Biochemist: The target is a Ribonuclease R winged-helix domain-containing protein from Halobacteria, possibly just one domain of it: MTGSDDAILEFLKDTGAGHNYQGIANNFEDRGIEISYKTITRRLPKLEGADLVRILPGKGKYYAITERGKGYLDGEADLRDEPDPSK

The starting binder is a nanobody, numbered sequentially rather than by an antibody scheme: QVQLVETGGGLVQPGGSLRLSCAASGFSFYDSYMGWARQVPGKGLEWVSYIGLFGTAYYQSSVKGRFTISRDNAKSTVYLQMNSLKPEDTAVYYCARGRSLGGFRAGIGNIDYWGQGTQVTVSS

Folding the sequences together gives this model.
Amino acid sequence: MTGSDDAILEFLKDTGAGHNYQGIANNFEDRGIEISYKTITRRLPKLEGADLVRILPGKGKYYAITERGKGYLDGEADLRDEPDPSK
Amino acid sequence: QVQLVETGGGLVQPGGSLRLSCAASGFSFYDSYMGWARQVPGKGLEWVSYIGLFGTAYYQSSVKGRFTISRDNAKSTVYLQMNSLKPEDTAVYYCARGRSLGGFRAGIGNIDYWGQGTQVTVSS
């Protein structure tokens, strides 16, 4: 997990909504957060693979935070202490 | 040149309140995770509270419900409102800057920058 991952998860939790890559990038730029579109497109699929975010049903790729992602932000789901489920 | 300057410490009776301020300069405040740690006499340094980029607040269990962290990005300042103070809250309080939540969760050694500290004494 990186500082960019934490920022993405916090943004998704704060809005309570699904966002696409450009929506996240635009909101970060508007707030002066120096996390690029390229970084966002690289990190979101990894967060999805870890079940910290999910892709909403329907057209486009809109990411929303999962309950596991919220638990990570609250310190309840410390991934360092759990076995990697992909193994 | 990074600076974190804490103010607002002092002597207060149990049940009282204090508000700590930490003025930051020399780095991009908007994308910094900010927090407070304290050094209790006779004990090591422990984290107290930290705040994310979008204002999500995190608290040590012993202060939750009594302390409130907030940030004002326009003033590059983080605050700690401390209510219902107890003698066990007596400590030197340090402002801290981290690049991620992991910096605060993984322990004190993962923090980039520290302030000089401000003394809080809770005594009758």

Where does it sit?

Structural biologist: On the target's helix from G3 to D14, its helix and loop from F28 to E34, and a patch from Y72 to G75. All three binding loops, CDR1 to CDR3, take part. None of these binders has been made or assayed, so structures and outcomes alike are predictions.

Biochemist: The first step is Y58->L, in CDR2. What happens?

Structural biologist: Y58 rests on the target's L73 and hydrogen-bonds to its backbone. The prediction is essentially unchanged, and tyrosine stays. Leucine lies against the target's D74 instead, which may offset the lost bond.

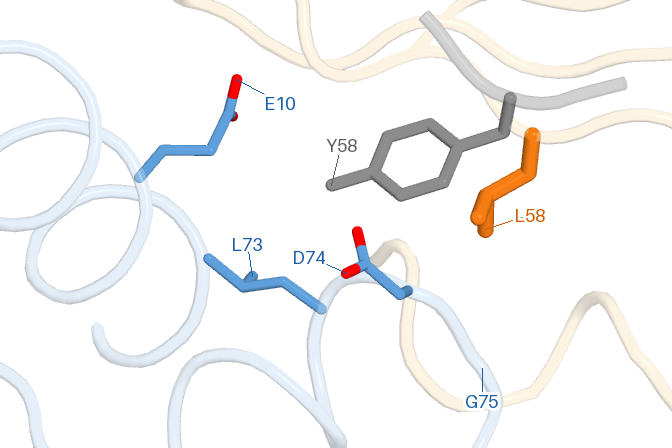
Y58->L near target E10, L73, D74 and G75, with the old side chain gray, the new one orange and target residues blue. Here and below, any dashes link polar atoms that lie close in one sampled model; only those that persist from model to model count as bonds in the text.

Biochemist: What about G52->H, in the same loop?

Structural biologist: G52 only grazes the target's E10. Histidine comes out behind in the prediction, and the binder cannot be placed reliably. There may be too little room for a ring so near the helix.

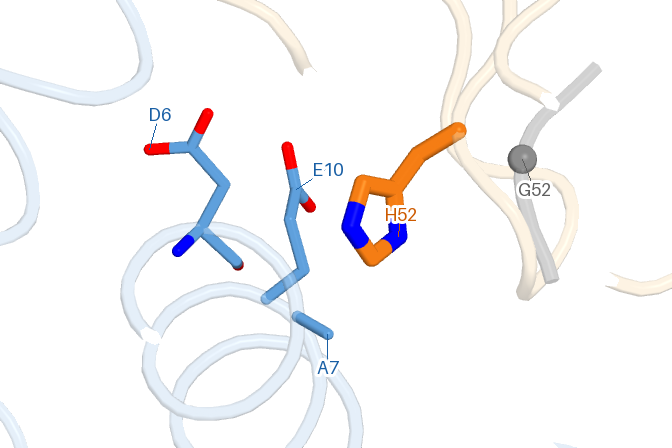
G52->H beside target D6, A7 and E10.

Biochemist: And F54->V in CDR2 together with S100->E in CDR3?

Structural biologist: F54 nestles among the target's E10, F11, D14, F28, R31 and I33, while S100 brushes its T2, G3 and D6. The predicted effect is negative, with no dependable pose. Valine may underfill the pocket, or glutamate may repel D6; this step cannot separate them.

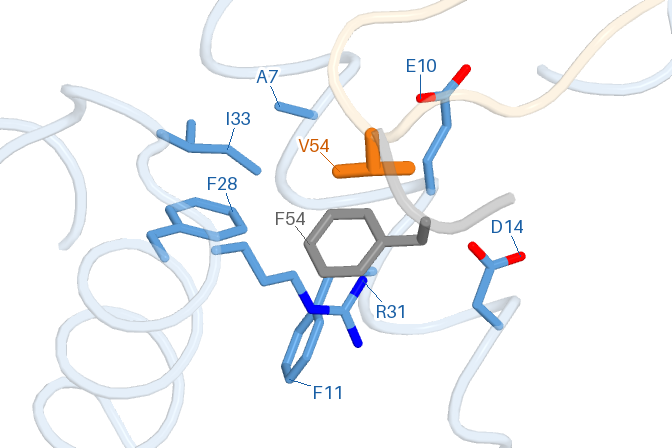
F54->V among target E10, F11, D14, F28, R31 and I33.

Biochemist: What does Y33->F do in CDR1?

Structural biologist: Y33 leans on the target's D6 and hydrogen-bonds to the backbone of its A7. Phenylalanine comes out ahead in the prediction, giving the best design so far. It contacts the target's G3 and D6, while binder Y30 now meets target G32, and binder G55 gains a backbone hydrogen bond to target E10. Dropping the hydroxyl may let both loops settle more favorably.

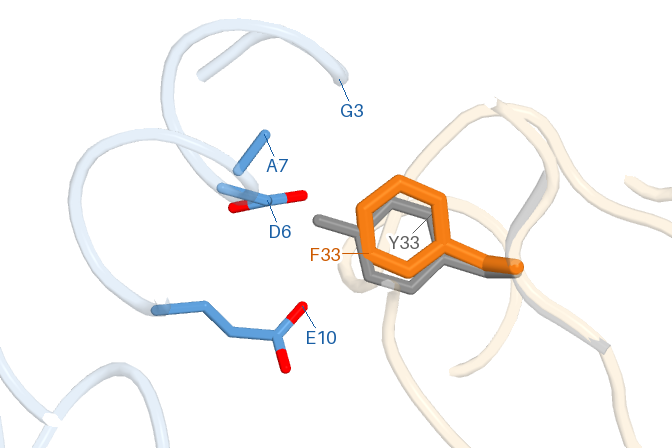
Y33->F near target G3, D6, A7 and E10, with the old binder overlaid on the new pose.

Biochemist: With F33 in place, how does G102->K fare in CDR3?

Structural biologist: G102 has only glancing contact with the target's D6 and Y72. The predicted effect is neutral, so glycine remains. Lysine merely skims D6, apparently without forming a useful salt bridge.

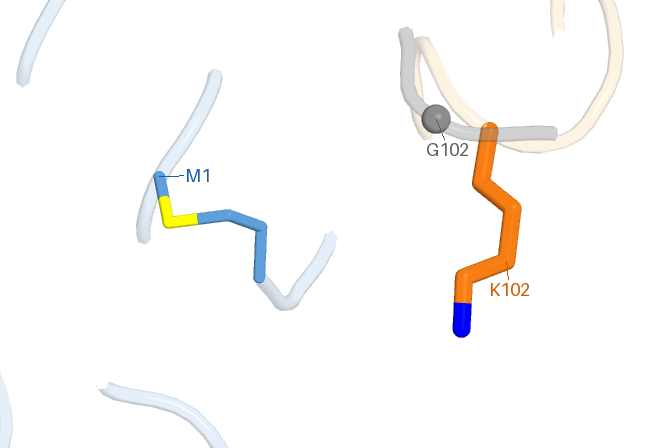
G102->K with target M1.

Biochemist: And F104->Y, further along that loop?

Structural biologist: F104 sits at the fringe, just reaching the target's A77, D78 and L79. The mutation falls behind in the prediction and leaves the binder's placement uncertain. Such faint contacts don't explain why.

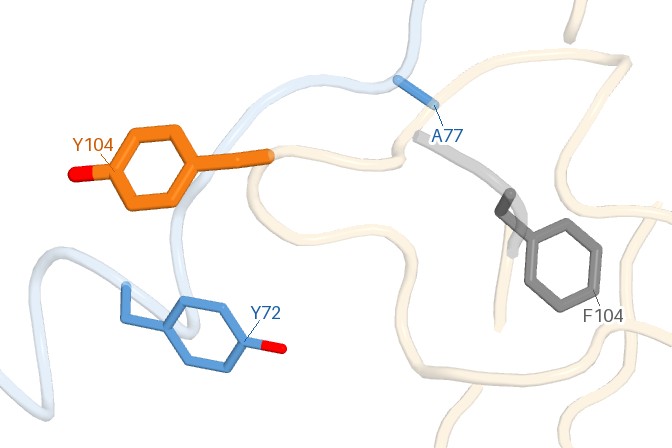
F104->Y near target Y72 and A77, with the variant overlaid on the earlier design's pose.

Biochemist: What about F54->L?

Structural biologist: Here F54 lies against the target's E10, F11, F28, R31 and I33, and its backbone bonds to E10. The predicted effect is strongly negative, and no convincing pose emerges. Leucine is hydrophobic too, so the pocket probably needs the ring's size and flat shape.

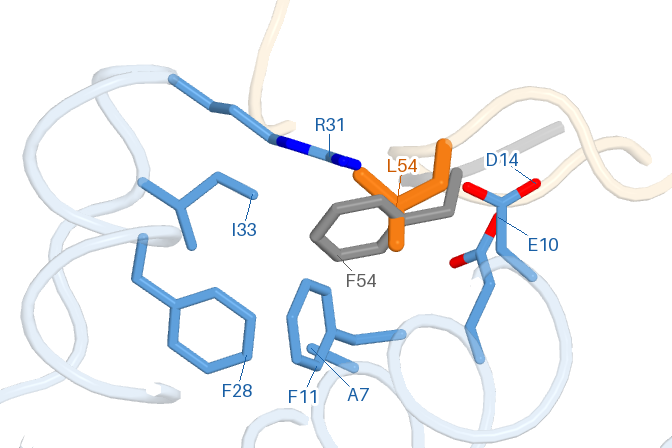
F54->L among target E10, F11, F28, R31 and I33.

Biochemist: Suppose T56->K in CDR2 is paired with F104->W.

Structural biologist: T56 sits against the target's E10, hydrogen-bonding to it through both backbone and side chain; F104 brushes the target's A77 to L79. The pair comes out far behind in the prediction, without a trustworthy pose. Lysine's charge might be a poor substitute for threonine's short hydrogen bond, but tryptophan could also be responsible.

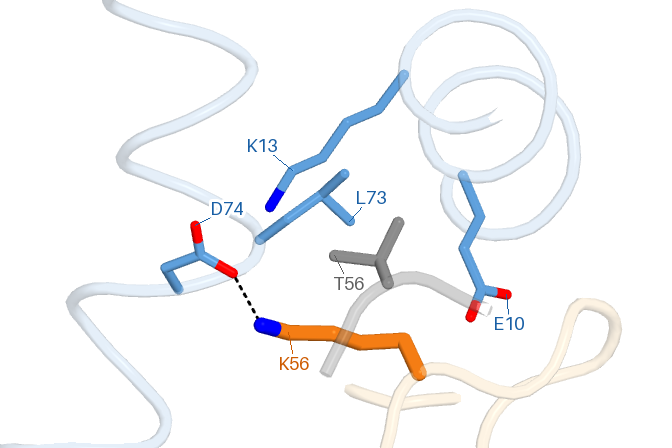
T56->K near target E10, K13, L73 and D74.

Biochemist: How about I108->M, in CDR3?

Structural biologist: I108 scarcely reaches the target's L79 and P85. The two designs are about level in the prediction, and isoleucine is kept. Methionine finds no lasting contact, suggesting that this position contributes little.

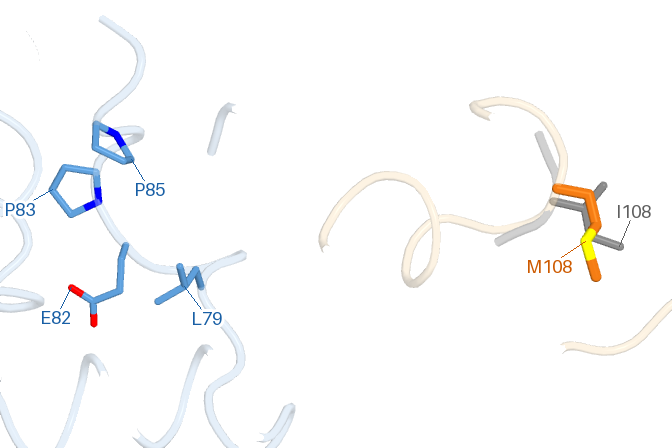
I108->M near target L79, E82, P83 and P85.

Biochemist: Back at binder position 102, what does G102->W do?

Structural biologist: It replaces the glycine that grazes the target's D6 and Y72, and the predicted effect is negative. Tryptophan does lie against Y72, but binder Y30 loses target G32. The lysine variant loses that contact too without a penalty, so the contacts leave this unexplained.

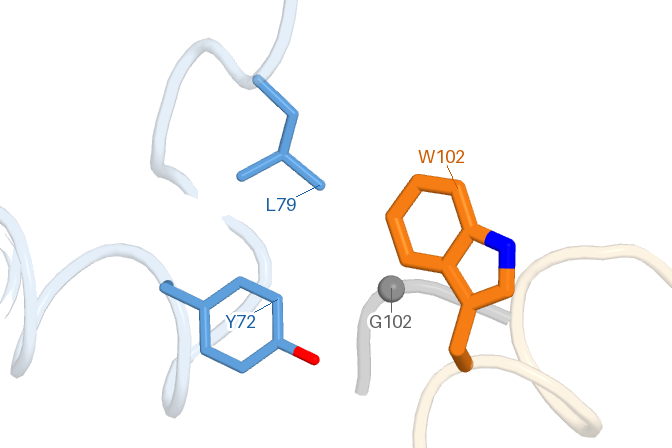
G102->W beside target Y72 and L79.

Biochemist: And S28->N, in CDR1?

Structural biologist: The binder's S28 has no persistent contact with the target. The predicted effect is positive, and N28 joins F33 in the best design so far. Asparagine hydrogen-bonds to the target's E34 and to the backbone of its G32, while binder Y58 regains its starting contacts with target L73. The longer amide probably spans a gap that serine cannot.

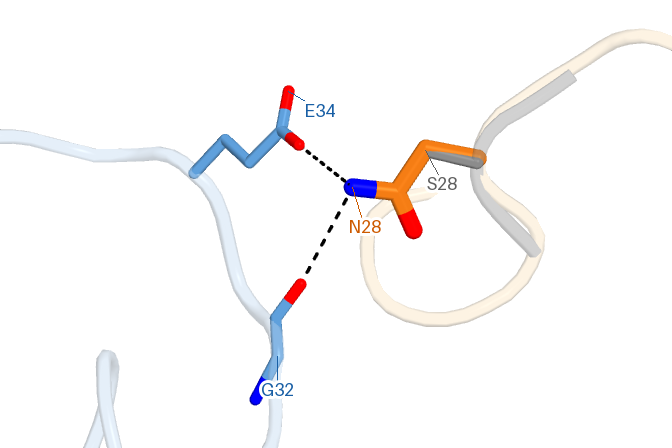
S28->N near target G32 and E34, with the old binder overlaid on the new pose.

Biochemist: How does F104->Y behave in this background?

Structural biologist: F104 now has no stable partner on the target. Tyrosine lands far behind in the prediction. It only skims the target's G75, E76 and A77, and binder R105 loses its hydrogen bonds to the backbone of target Y72 and L73. The hydroxyl may displace CDR3, which could also account for the earlier result.

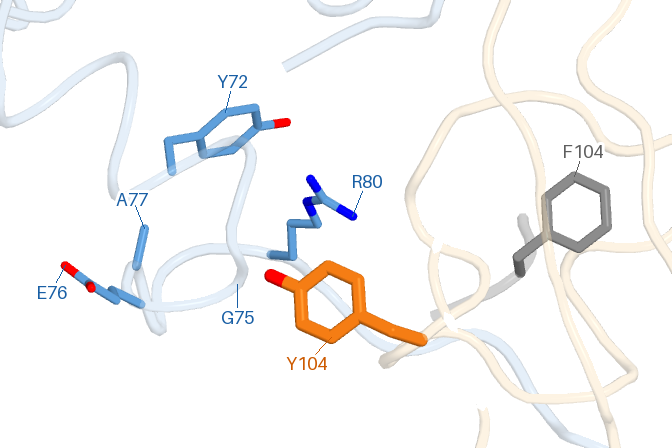
F104->Y near target Y72, G75, E76 and A77, with the old binder overlaid on the new pose.

Biochemist: What about S100->E alone?

Structural biologist: S100 lightly contacts the target's T2, G3 and D6. The predicted effect is large and negative, with no well-defined placement. Glutamate is therefore unfavorable even with F54 intact, plausibly because it crowds the start of the helix and brings negative charge near D6.

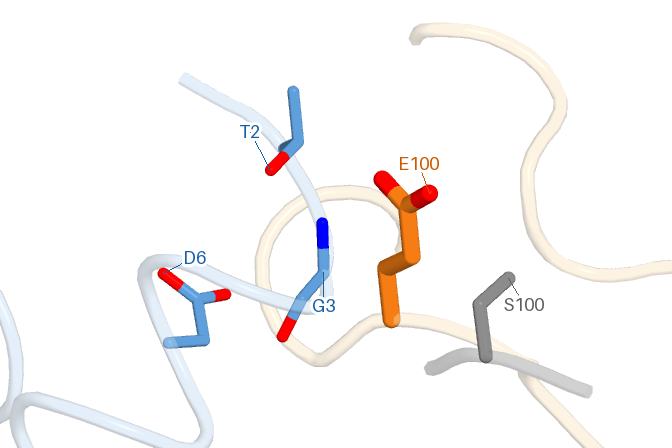
S100->E beside target T2, G3 and D6.

Biochemist: And next door, L101->H?

Structural biologist: L101 rests on the target's D6 and bonds to it through its own backbone. Histidine comes out far behind in the prediction. It contacts the target's I35 instead, while binder N28 loses its bond to target E34 and binder L53 leaves target A7. Giving up D6 seems to go with a wider shift of the interface.

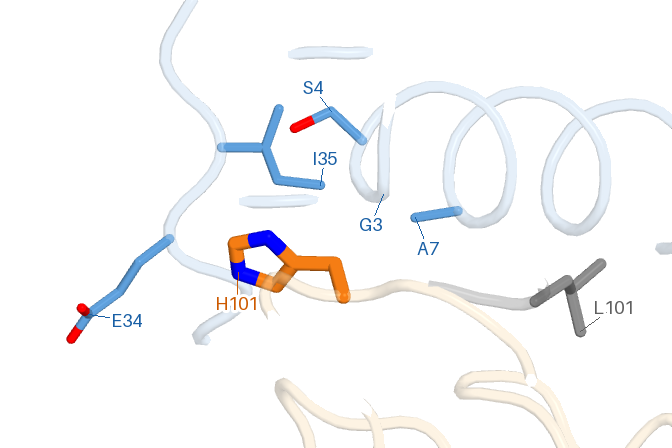
L101->H near target G3, S4, A7, E34 and I35, with the old binder overlaid on the new pose.

Biochemist: What happens with Y30->N in CDR1 plus G55->N in CDR2?

Structural biologist: Y30 lies on the target's G32, and G55 bonds through its backbone to the target's E10. The pair comes out ahead in the prediction, and both are kept. N30 still contacts G32 and adds a hydrogen bond to the backbone of target R31; N55 preserves the E10 bond. The added bond is a plausible cause, though neither mutation is examined alone.

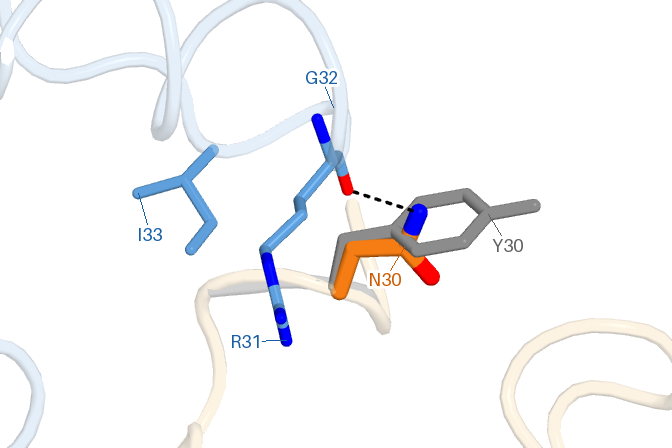
Y30->N beside target R31, G32 and I33.

Biochemist: And F33->L combined with F54->E?

Structural biologist: F33 covers the target's D6, and F54 fills the pocket around the target's F11, F28 and I33. The prediction puts this pair far behind, with no credible pose. Glutamate would bring a charge into a hydrophobic pocket edged by the acidic E10 and D14, a likely penalty, although losing the F33 ring may contribute.

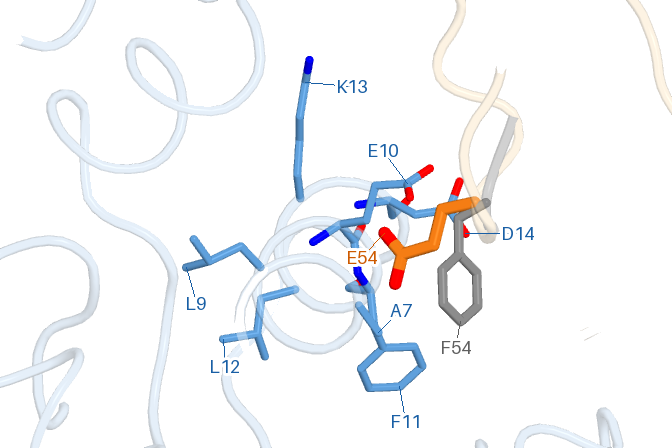
F54->E near target A7, E10, F11 and D14, with the variant overlaid on the earlier design's pose.

Biochemist: Which design is best overall?

Structural biologist: The one carrying S28->N, Y30->N, Y33->F and G55->N: QVQLVETGGGLVQPGGSLRLSCAASGFNFNDSFMGWARQVPGKGLEWVSYIGLFNTAYYQSSVKGRFTISRDNAKSTVYLQMNSLKPEDTAVYYCARGRSLGGFRAGIGNIDYWGQGTQVTVSS

It comes out far ahead of the start in the prediction, though confidence in its modelled interface is only moderate.

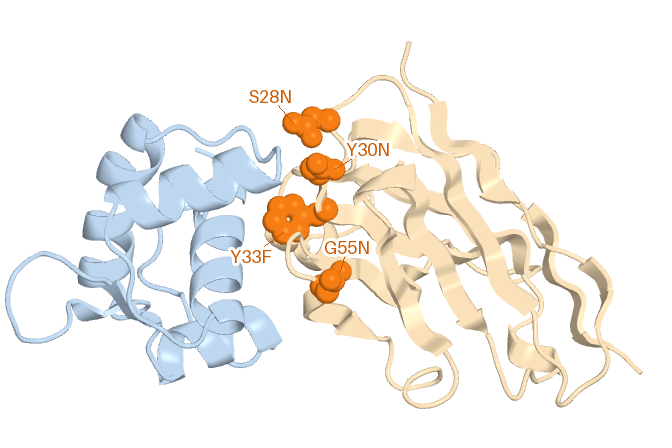
The final complex, with the target pale blue, the binder pale orange and side chains that differ from the start as orange spheres.

Biochemist: So what does this target want from a binder?

Structural biologist: The predictions favor phenylalanine at binder position 54, filling the pocket by the target's F11, F28 and I33. Around it, the binder's backbone from L53 to T56 and the T56 hydroxyl hydrogen-bond to target E10. Hydrophobic F33 and L101 cover target D6, while Y58 and R105 donate hydrogen bonds to the target's backbone around L73. In CDR1, the predictions favor small amides facing the target's R31 to E34, with clearer evidence for N28 than for N30.

They disfavor shrinking F54, adding a ring at G52 or G102, and placing glutamate at binder position 100, histidine at 101 or tyrosine at 104.